# Designing a minibinder for a CdiA-CT RNase A domain

A lone histidine sits on a strand in an otherwise arginine-rich site on the target, a bacterial CdiA-CT RNase A domain-containing protein from Streptomycetaceae. All structures and outcomes here are computed estimates of interface quality, with no experiment behind them.

Target sequence: MRTRSATYPDRETAQWATQQVVTANEQLIHRWLAQSTRARLSIEAAWPARQEPVGRVLLQAMMLAGREPVEVRAARVVLRRDPARPHGFAVHATFPIHL

Starting minibinder, 94 residues: DPLPLFQARDNLRALDADIRELERARFSPRDARRARRFRRRLRSRRFRRALRRFRRYVRRGGRVSARDRAAVARAAFDVQTFYFDLRDFLLRLD

This is the structural model for those sequences.
């Protein structure tokens, strides 16, 4: 399922969602840093009960069907290893997702 | 219509890093074919034009004339689509 476009509505929402995804996956991140050789980690979280959406997503199938982007309540973050950071990683990419 | 500036900046930063990885990395024979296809897309006239327009949008702080808004929105879309495709490819290698 290919994403053609994904957009946060504003910087504050992007920062909130990114922090929430990282916080929700602390155990997975710890294991990745300690036990894995993979250069990157992809993590996600969802907030189905949240009053406001966190972003908008357009999937390829939706675009081909002539549909508008959909509001979503989930996000994905890609981390990279960064030994210079206190936590050992940095955010490489962050974007809303359709689950 | 155009991608918000903060998002465009972040997408461009991440994309630039991923392009450097694509150009520098060694790929298995299995993955090399897909990597060559991405490199061809990156070098195509259409994509280079889109990327130049997207970079300019970011460089100008998100300013775009009413006349140019549709073209900048199209460029942002093309760049973002490439960005997600390349991202998915690189994540599968890890």
């Amino acid at each position: 399922m290919r994403t053609r476009s994904a957009t946060y509505p504003d910087r504050e929402t992007a920062q909130w969602a990114t922090q929430q995804v990282v916080t929700a996956n602390e155990q997975l991140i710890h294991r990745w840093l300690a036990q894995s050789t993979r250069a990157r980690l992809s993590i996600e979280a969802a907030w189905p009960a949240r009053q406001e959406p966190v972003g908008r997503v357009l999937l390829q199938a939706m675009m081909l069907a002539g549909r508008e982007p959909v509001e979503v309540r989930a996000a994905r973050v890609v981390l990279r290893r960064d030994p210079a950071r206190p936590h050992g990683f940095a955010v490489h990419a962050t974007f809303p997702i359709h689950l | 219509d155009p991608l918000p500036l903060f998002q465009a900046r972040d997408n461009l930063r991440a994309l630039d890093a991923d392009i450097r990885e694509l150009e520098r990395a060694r790929f298995s024979p299995r993955d090399a074919r897909r990597a060559r296809r991405f490199r061809r897309r990156l070098r195509s006239r259409r994509f280079r034009r889109a990327l130049r327009r997207f970079r300019r949008y970011v460089r100008r702080g998100g300013r775009v004339s009413a006349r140019d808004r549709a073209a900048v929105a199209r460029a942002a879309f093309d760049v973002q689509t490439f960005y997600f495709d390349l991202r998915d490819f690189l994540l599968r290698l890890d």

The binder meets the target mainly through helices 1 and 4. Each design is built on the incumbent, the best sequence so far, and compared with it.

## Helix 4, helix 1 and the tail

Design 1 makes T81R and L91Y on helix 4 and is predicted to destabilize the complex severely. In the incumbent, Thr81 hydrogen-bonds to the backbone of target Arg4, while Leu91 rests against target Arg40, Ser42 and Val78. The variant cannot be placed reliably, so charge repulsion at 81 and crowding at 91 are only possibilities.

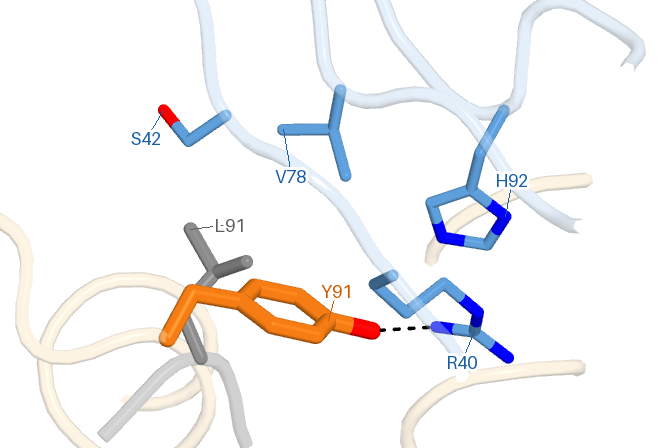
L91Y beside target Arg40, Ser42, Val78 and His92, with the old side chain gray, the new one orange and the target's residues blue. Only one of the repeated predictions is pictured each time, with dashes for its possible hydrogen bonds; the description keeps to bonds found in a majority of the models.

With F6W, D10E and F77A, design 2 is predicted to bind more weakly. On helix 1, Trp6 covers much the same patch as Phe6, trading target Pro9 for Ala14, and Glu10 loses a marginal contact. On helix 4, Phe77 lies against target Arg4, Ser5, Leu58 and Met63, whereas alanine only grazes Arg4. Uncovering that partly hydrophobic surface is the likeliest cost.

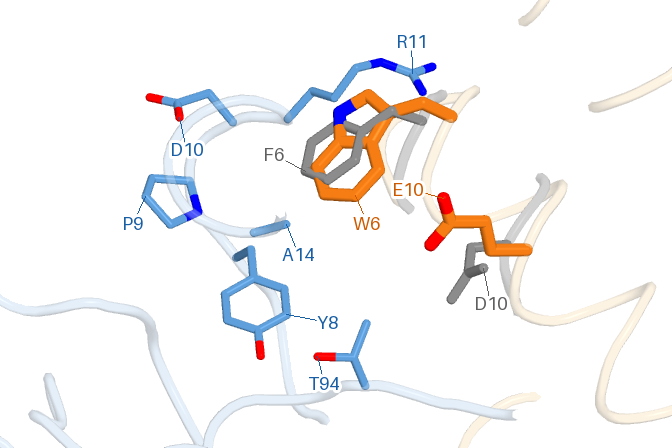
F6W and D10E near target Tyr8, Pro9, Asp10, Arg11, Ala14 and Thr94.

A14G and D94L leave predicted binding about unchanged in design 3. Glycine on helix 1 gives up most of alanine's contact with target His92. At the tail, Leu94 exchanges target Arg38 for backbone hydrogen bonds to Ala39 and Arg40, while binder Phe84 loses target Phe95. Gains and losses may cancel, and neither edit is kept.

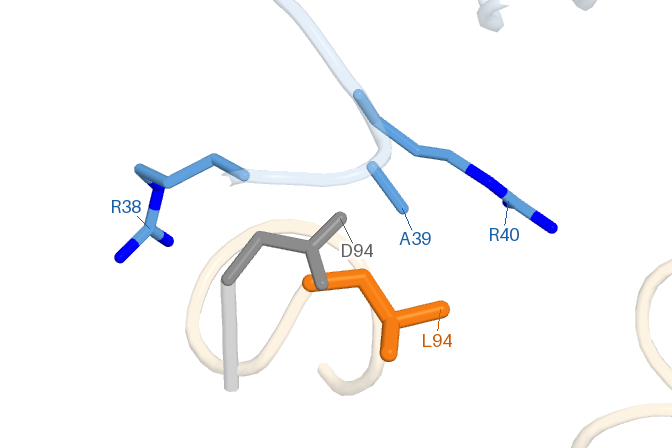
D94L alongside target Arg38, Ala39 and Arg40.

Design 4 pairs A17G with F84L and is predicted to destabilize the complex. Ala17 on helix 1 has only a faint contact with target His92 to lose. Phe84 on helix 4 spans target Thr3, Ser5, Ala6 and Phe95, but leucine reaches just the first two, suggesting that this surface needs a broad ring.

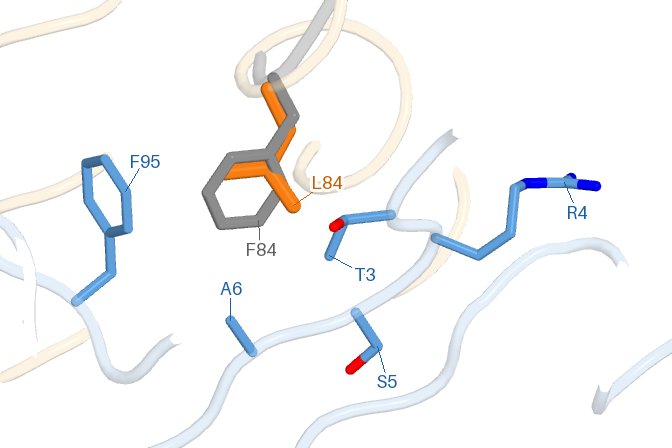
F84L with target Thr3, Arg4, Ser5, Ala6 and Phe95.

For T81S and L91A in design 5, predicted stability is essentially level, so the incumbent stays. Ser81 retains a hydroxyl and the bond to target Arg4's backbone. Ala91 loses all of leucine's steady contacts, which implies that they matter less than their extent suggests.

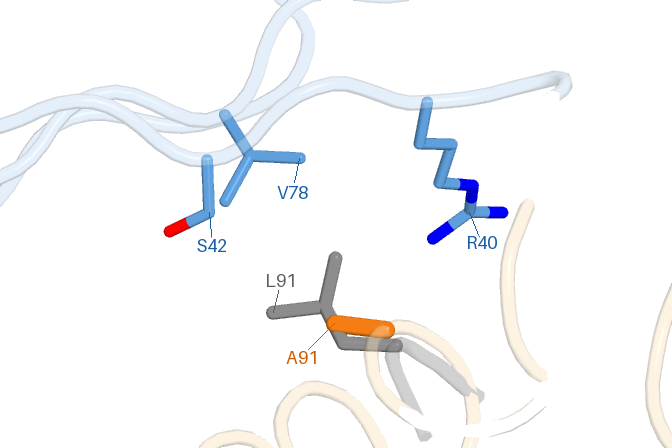
L91A opposite target Arg40, Ser42 and Val78.

Design 6 carries F6W, Q7A and D94Q and is predicted to bind more weakly. Trp6 shifts as before, and Ala7 on helix 1 cannot make glutamine's hydrogen bond to the backbone of target Tyr8. Gln94 adds bonds to the backbone of target Ala39 and Arg40, but binder Pro4 and Leu91 each lose a contact. The missing Gln7 amide is a plausible cause, though it is not isolated.

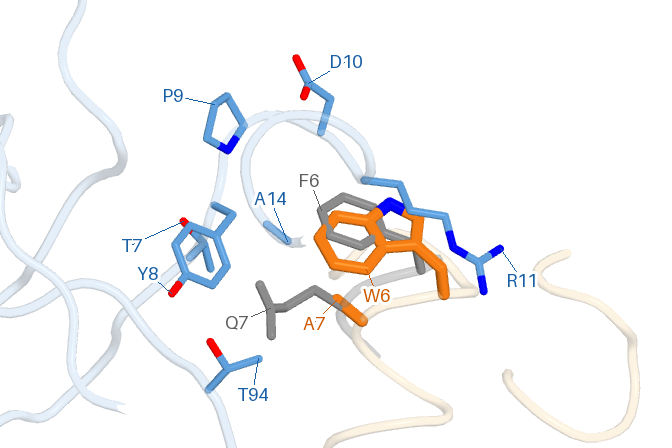
F6W and Q7A near target Thr7 through Arg11, Ala14 and Thr94.

Q7S and F77S, in design 7, are predicted to destabilize the complex greatly. No dependable binding geometry emerges. Serine is probably too short to replace Gln7's bond to the target backbone, and too small and polar to cover target Leu58 and Met63 as Phe77 does.

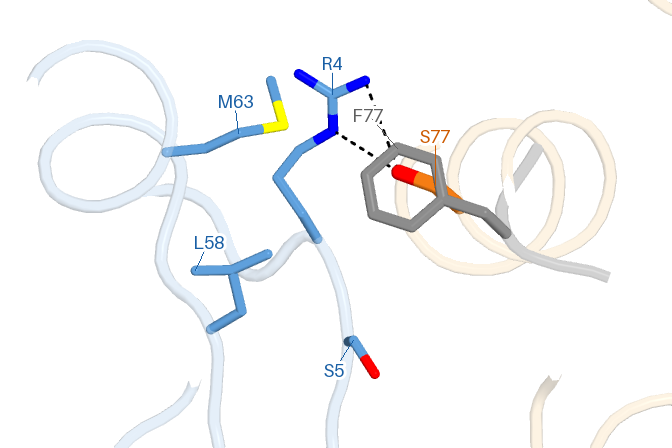
F77S with target Arg4, Ser5, Leu58 and Met63.

## Around target Arg40 and the N-terminal strand

Design 8 introduces D18P, L91K and D94V and is predicted to bind far more weakly. Proline removes binder Asp18's salt bridge to target Arg40 and its hydrogen bond to target His92, and may distort helix 1. Lys91 puts positive charge where leucine faced that same arginine. The binder docks differently, with Lys91 at target Thr3 and His98 and Val94 against target Arg4.

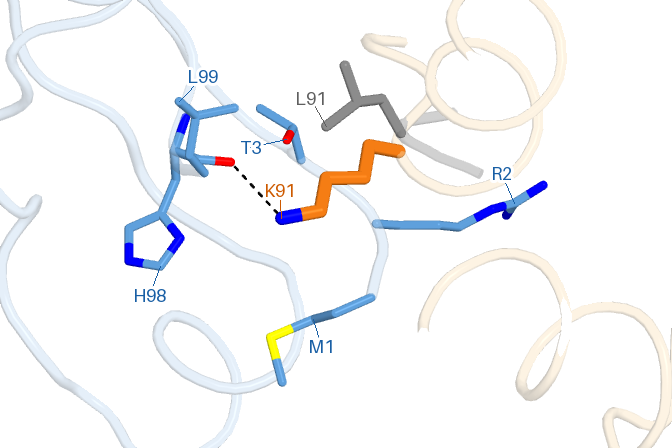
L91K, with the old binder laid onto the new pose, near target Met1, Arg2, Thr3, His98 and Leu99.

D10E and L90F make no appreciable difference to predicted binding in design 9, and are not retained. Phe90 on helix 4 settles against target Arg40, which leucine only brushes, while Glu10 has no steady partner. Binder Phe77 and Gln80 lose some contacts, including those noted for Phe77 with target Ser5 and Leu58, perhaps offsetting the gain.

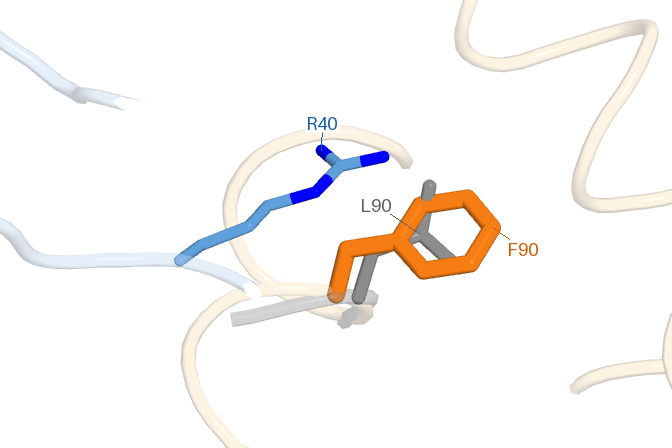
L90F next to target Arg40.

Design 10, with Q80F and L91A, is predicted to bind about as tightly as the incumbent, which stays. Gln80 on helix 4 hydrogen-bonds to target Ser5 and the Ala6 backbone, whereas neither Phe80 nor Ala91 holds a steady contact. Binder Phe77 and Thr81 lose interactions too. The contacts do not explain this tolerance.

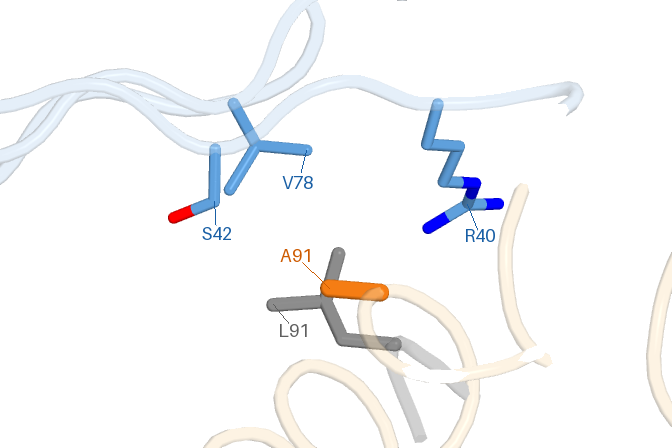
L91A facing target Arg40, Ser42 and Val78.

Combining F6K and F84V in design 11 is predicted to destabilize the complex sharply. The edits remove one ring from target Tyr8 through Arg11 and another from the surface around target Ser5 and Phe95. Lys6 might also repel target Arg11, but without a reliable model of the complex this remains inference.

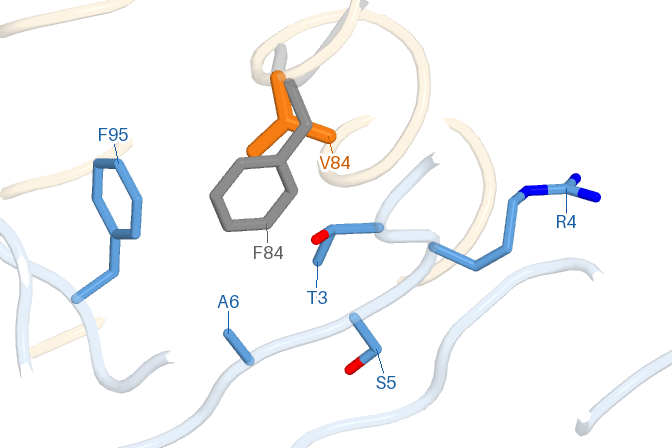
F84V, laid onto the earlier design's pose, with target Thr3 through Ala6 and Phe95.

## Target His92 and the length of helix 1

Design 12 makes A17Y and D94Q and is predicted to bind more tightly. Tyr17 lies against target Arg80 and His92, a surface that alanine scarcely reaches and whose flat side chains suit an aromatic partner. Gln94 again bonds to the backbone of target Ala39 and Arg40. Either edit could contribute, and both enter the new incumbent.

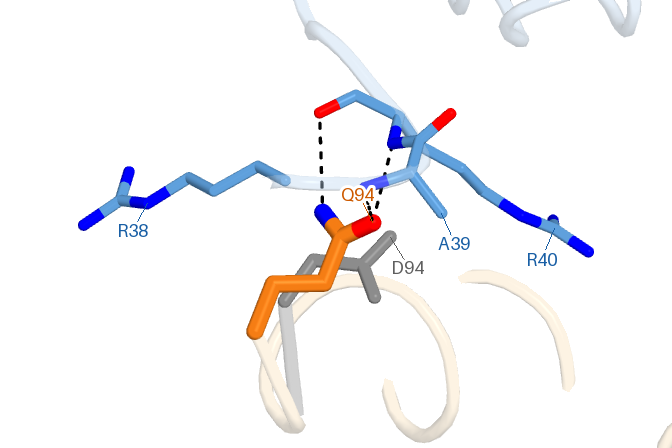
D94Q beside target Arg38, Ala39 and Arg40.

With P4I and R13V, design 13 is predicted to bind more weakly than that incumbent. In the binder's opening loop, Ile4 touches target Pro9 instead of Thr7. Val13 on helix 1 loses arginine's hydrogen bond to the target His92 backbone. Binder Gln80 also loses its bonds, and these losses apparently outweigh gains such as a bond from Tyr17 to target Arg80.

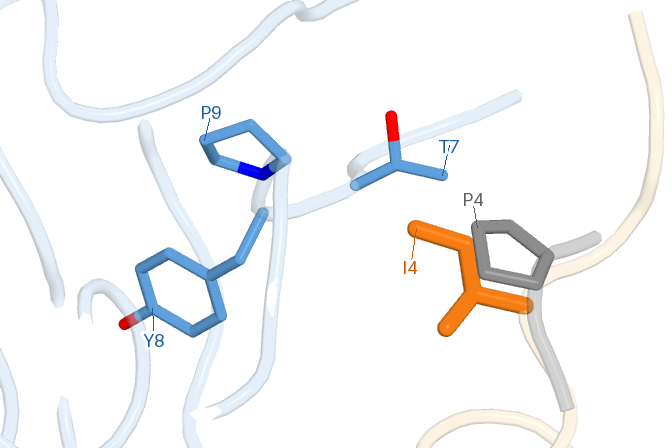
P4I near target Thr7, Tyr8 and Pro9.

F6Y and R13P in design 14 are predicted to destabilize the complex strongly. Tyr6 keeps phenylalanine's packing and adds bonds to the backbone of target Tyr8 and Asp10. Suspicion therefore falls on Pro13, which loses the bond to target His92 and lacks the backbone NH that a helix needs.

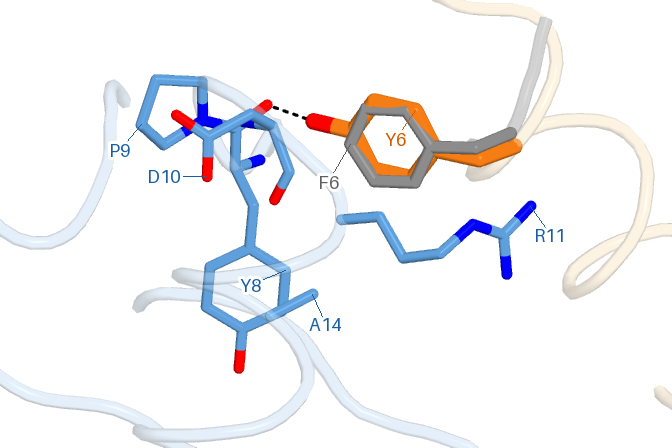
F6Y against target Tyr8 through Arg11 and Ala14.

## Along helix 4 and its surroundings

Design 15 combines T81S with R87E and is predicted to stabilize the complex. Ser81 preserves threonine's contacts with target Arg4. Where Arg87 leans on target Phe95, Glu87 forms a salt bridge with target Arg40, hydrogen-bonds to His92 and touches Val78. An acid suits this basic patch and is the likelier contributor, although it is not tested alone. Both edits carry forward.

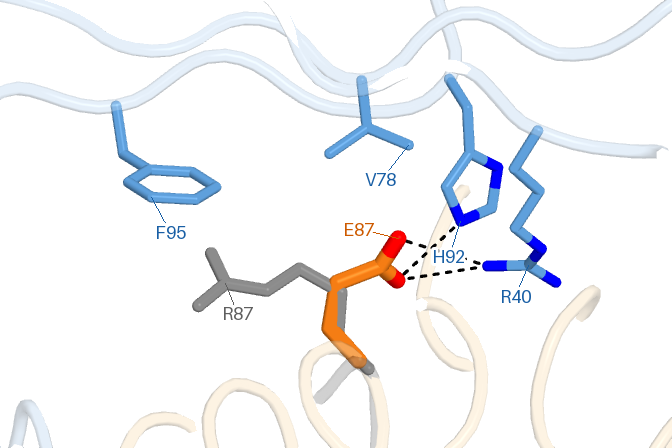
R87E among target Arg40, Val78, His92 and Phe95.

Adding N11L, R69I and V79L gives design 16, which is predicted to bind more tightly and becomes the incumbent. None of these positions, 11 on helix 1 and the others on helix 4, steadily touches the target before or after. Elsewhere, binder Gln80, Tyr83 and Phe84 gain packing, while Phe6, Arg13 and Ser81 each lose an interaction. Direct contacts offer no clear explanation, though better packing within the binder is possible.

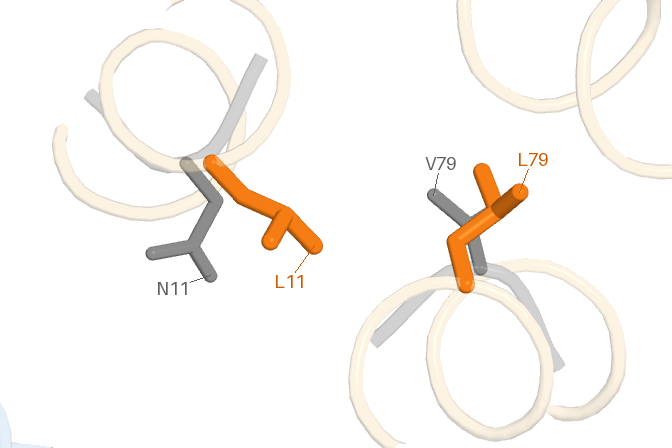
N11L and V79L, with no target residue close enough to be drawn.

## The interface as a whole

Design 16 is the overall best and is predicted to bind far more tightly than the start. It carries N11L, A17Y, R69I, V79L, T81S, R87E and D94Q.

Final sequence: DPLPLFQARDLLRALDYDIRELERARFSPRDARRARRFRRRLRSRRFRRALRRFRRYVRRGGRVSARDIAAVARAAFDLQSFYFDLEDFLLRLQ

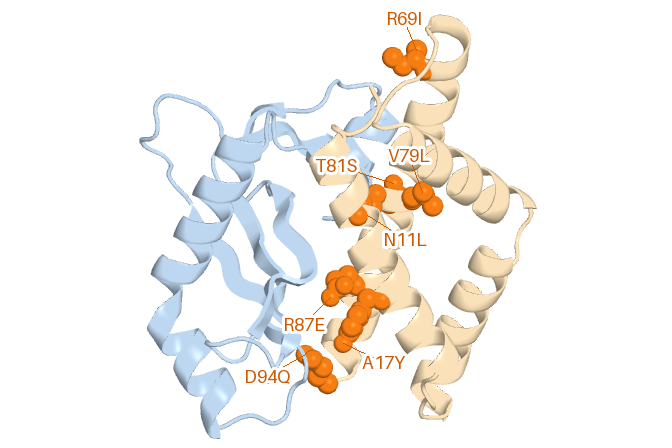
The final complex, with the target pale blue, the binder pale orange and side chains that differ from the start as orange spheres.

Since every design changes several residues, preferences at single positions are inferred. The predictions favor aromatic rings at binder positions 77 and 84 over the target's N-terminal strand, another at 6 beside target Arg11, and tyrosine at 17 against target Arg80 and His92. They also favor acids at binder positions 18 and 87, both engaging target Arg40 and His92. Exposed target backbone is well served by glutamines at 7 and 94 and a small hydroxyl side chain at 81.

Binder Gln80 and Leu91 appear more replaceable than their contacts suggest, although tyrosine and lysine at 91 occur only in designs predicted to bind far more weakly. The predictions argue against shrinking the aromatic anchors or Gln7, adding positive charge beside the target's arginines, and putting proline inside helix 1.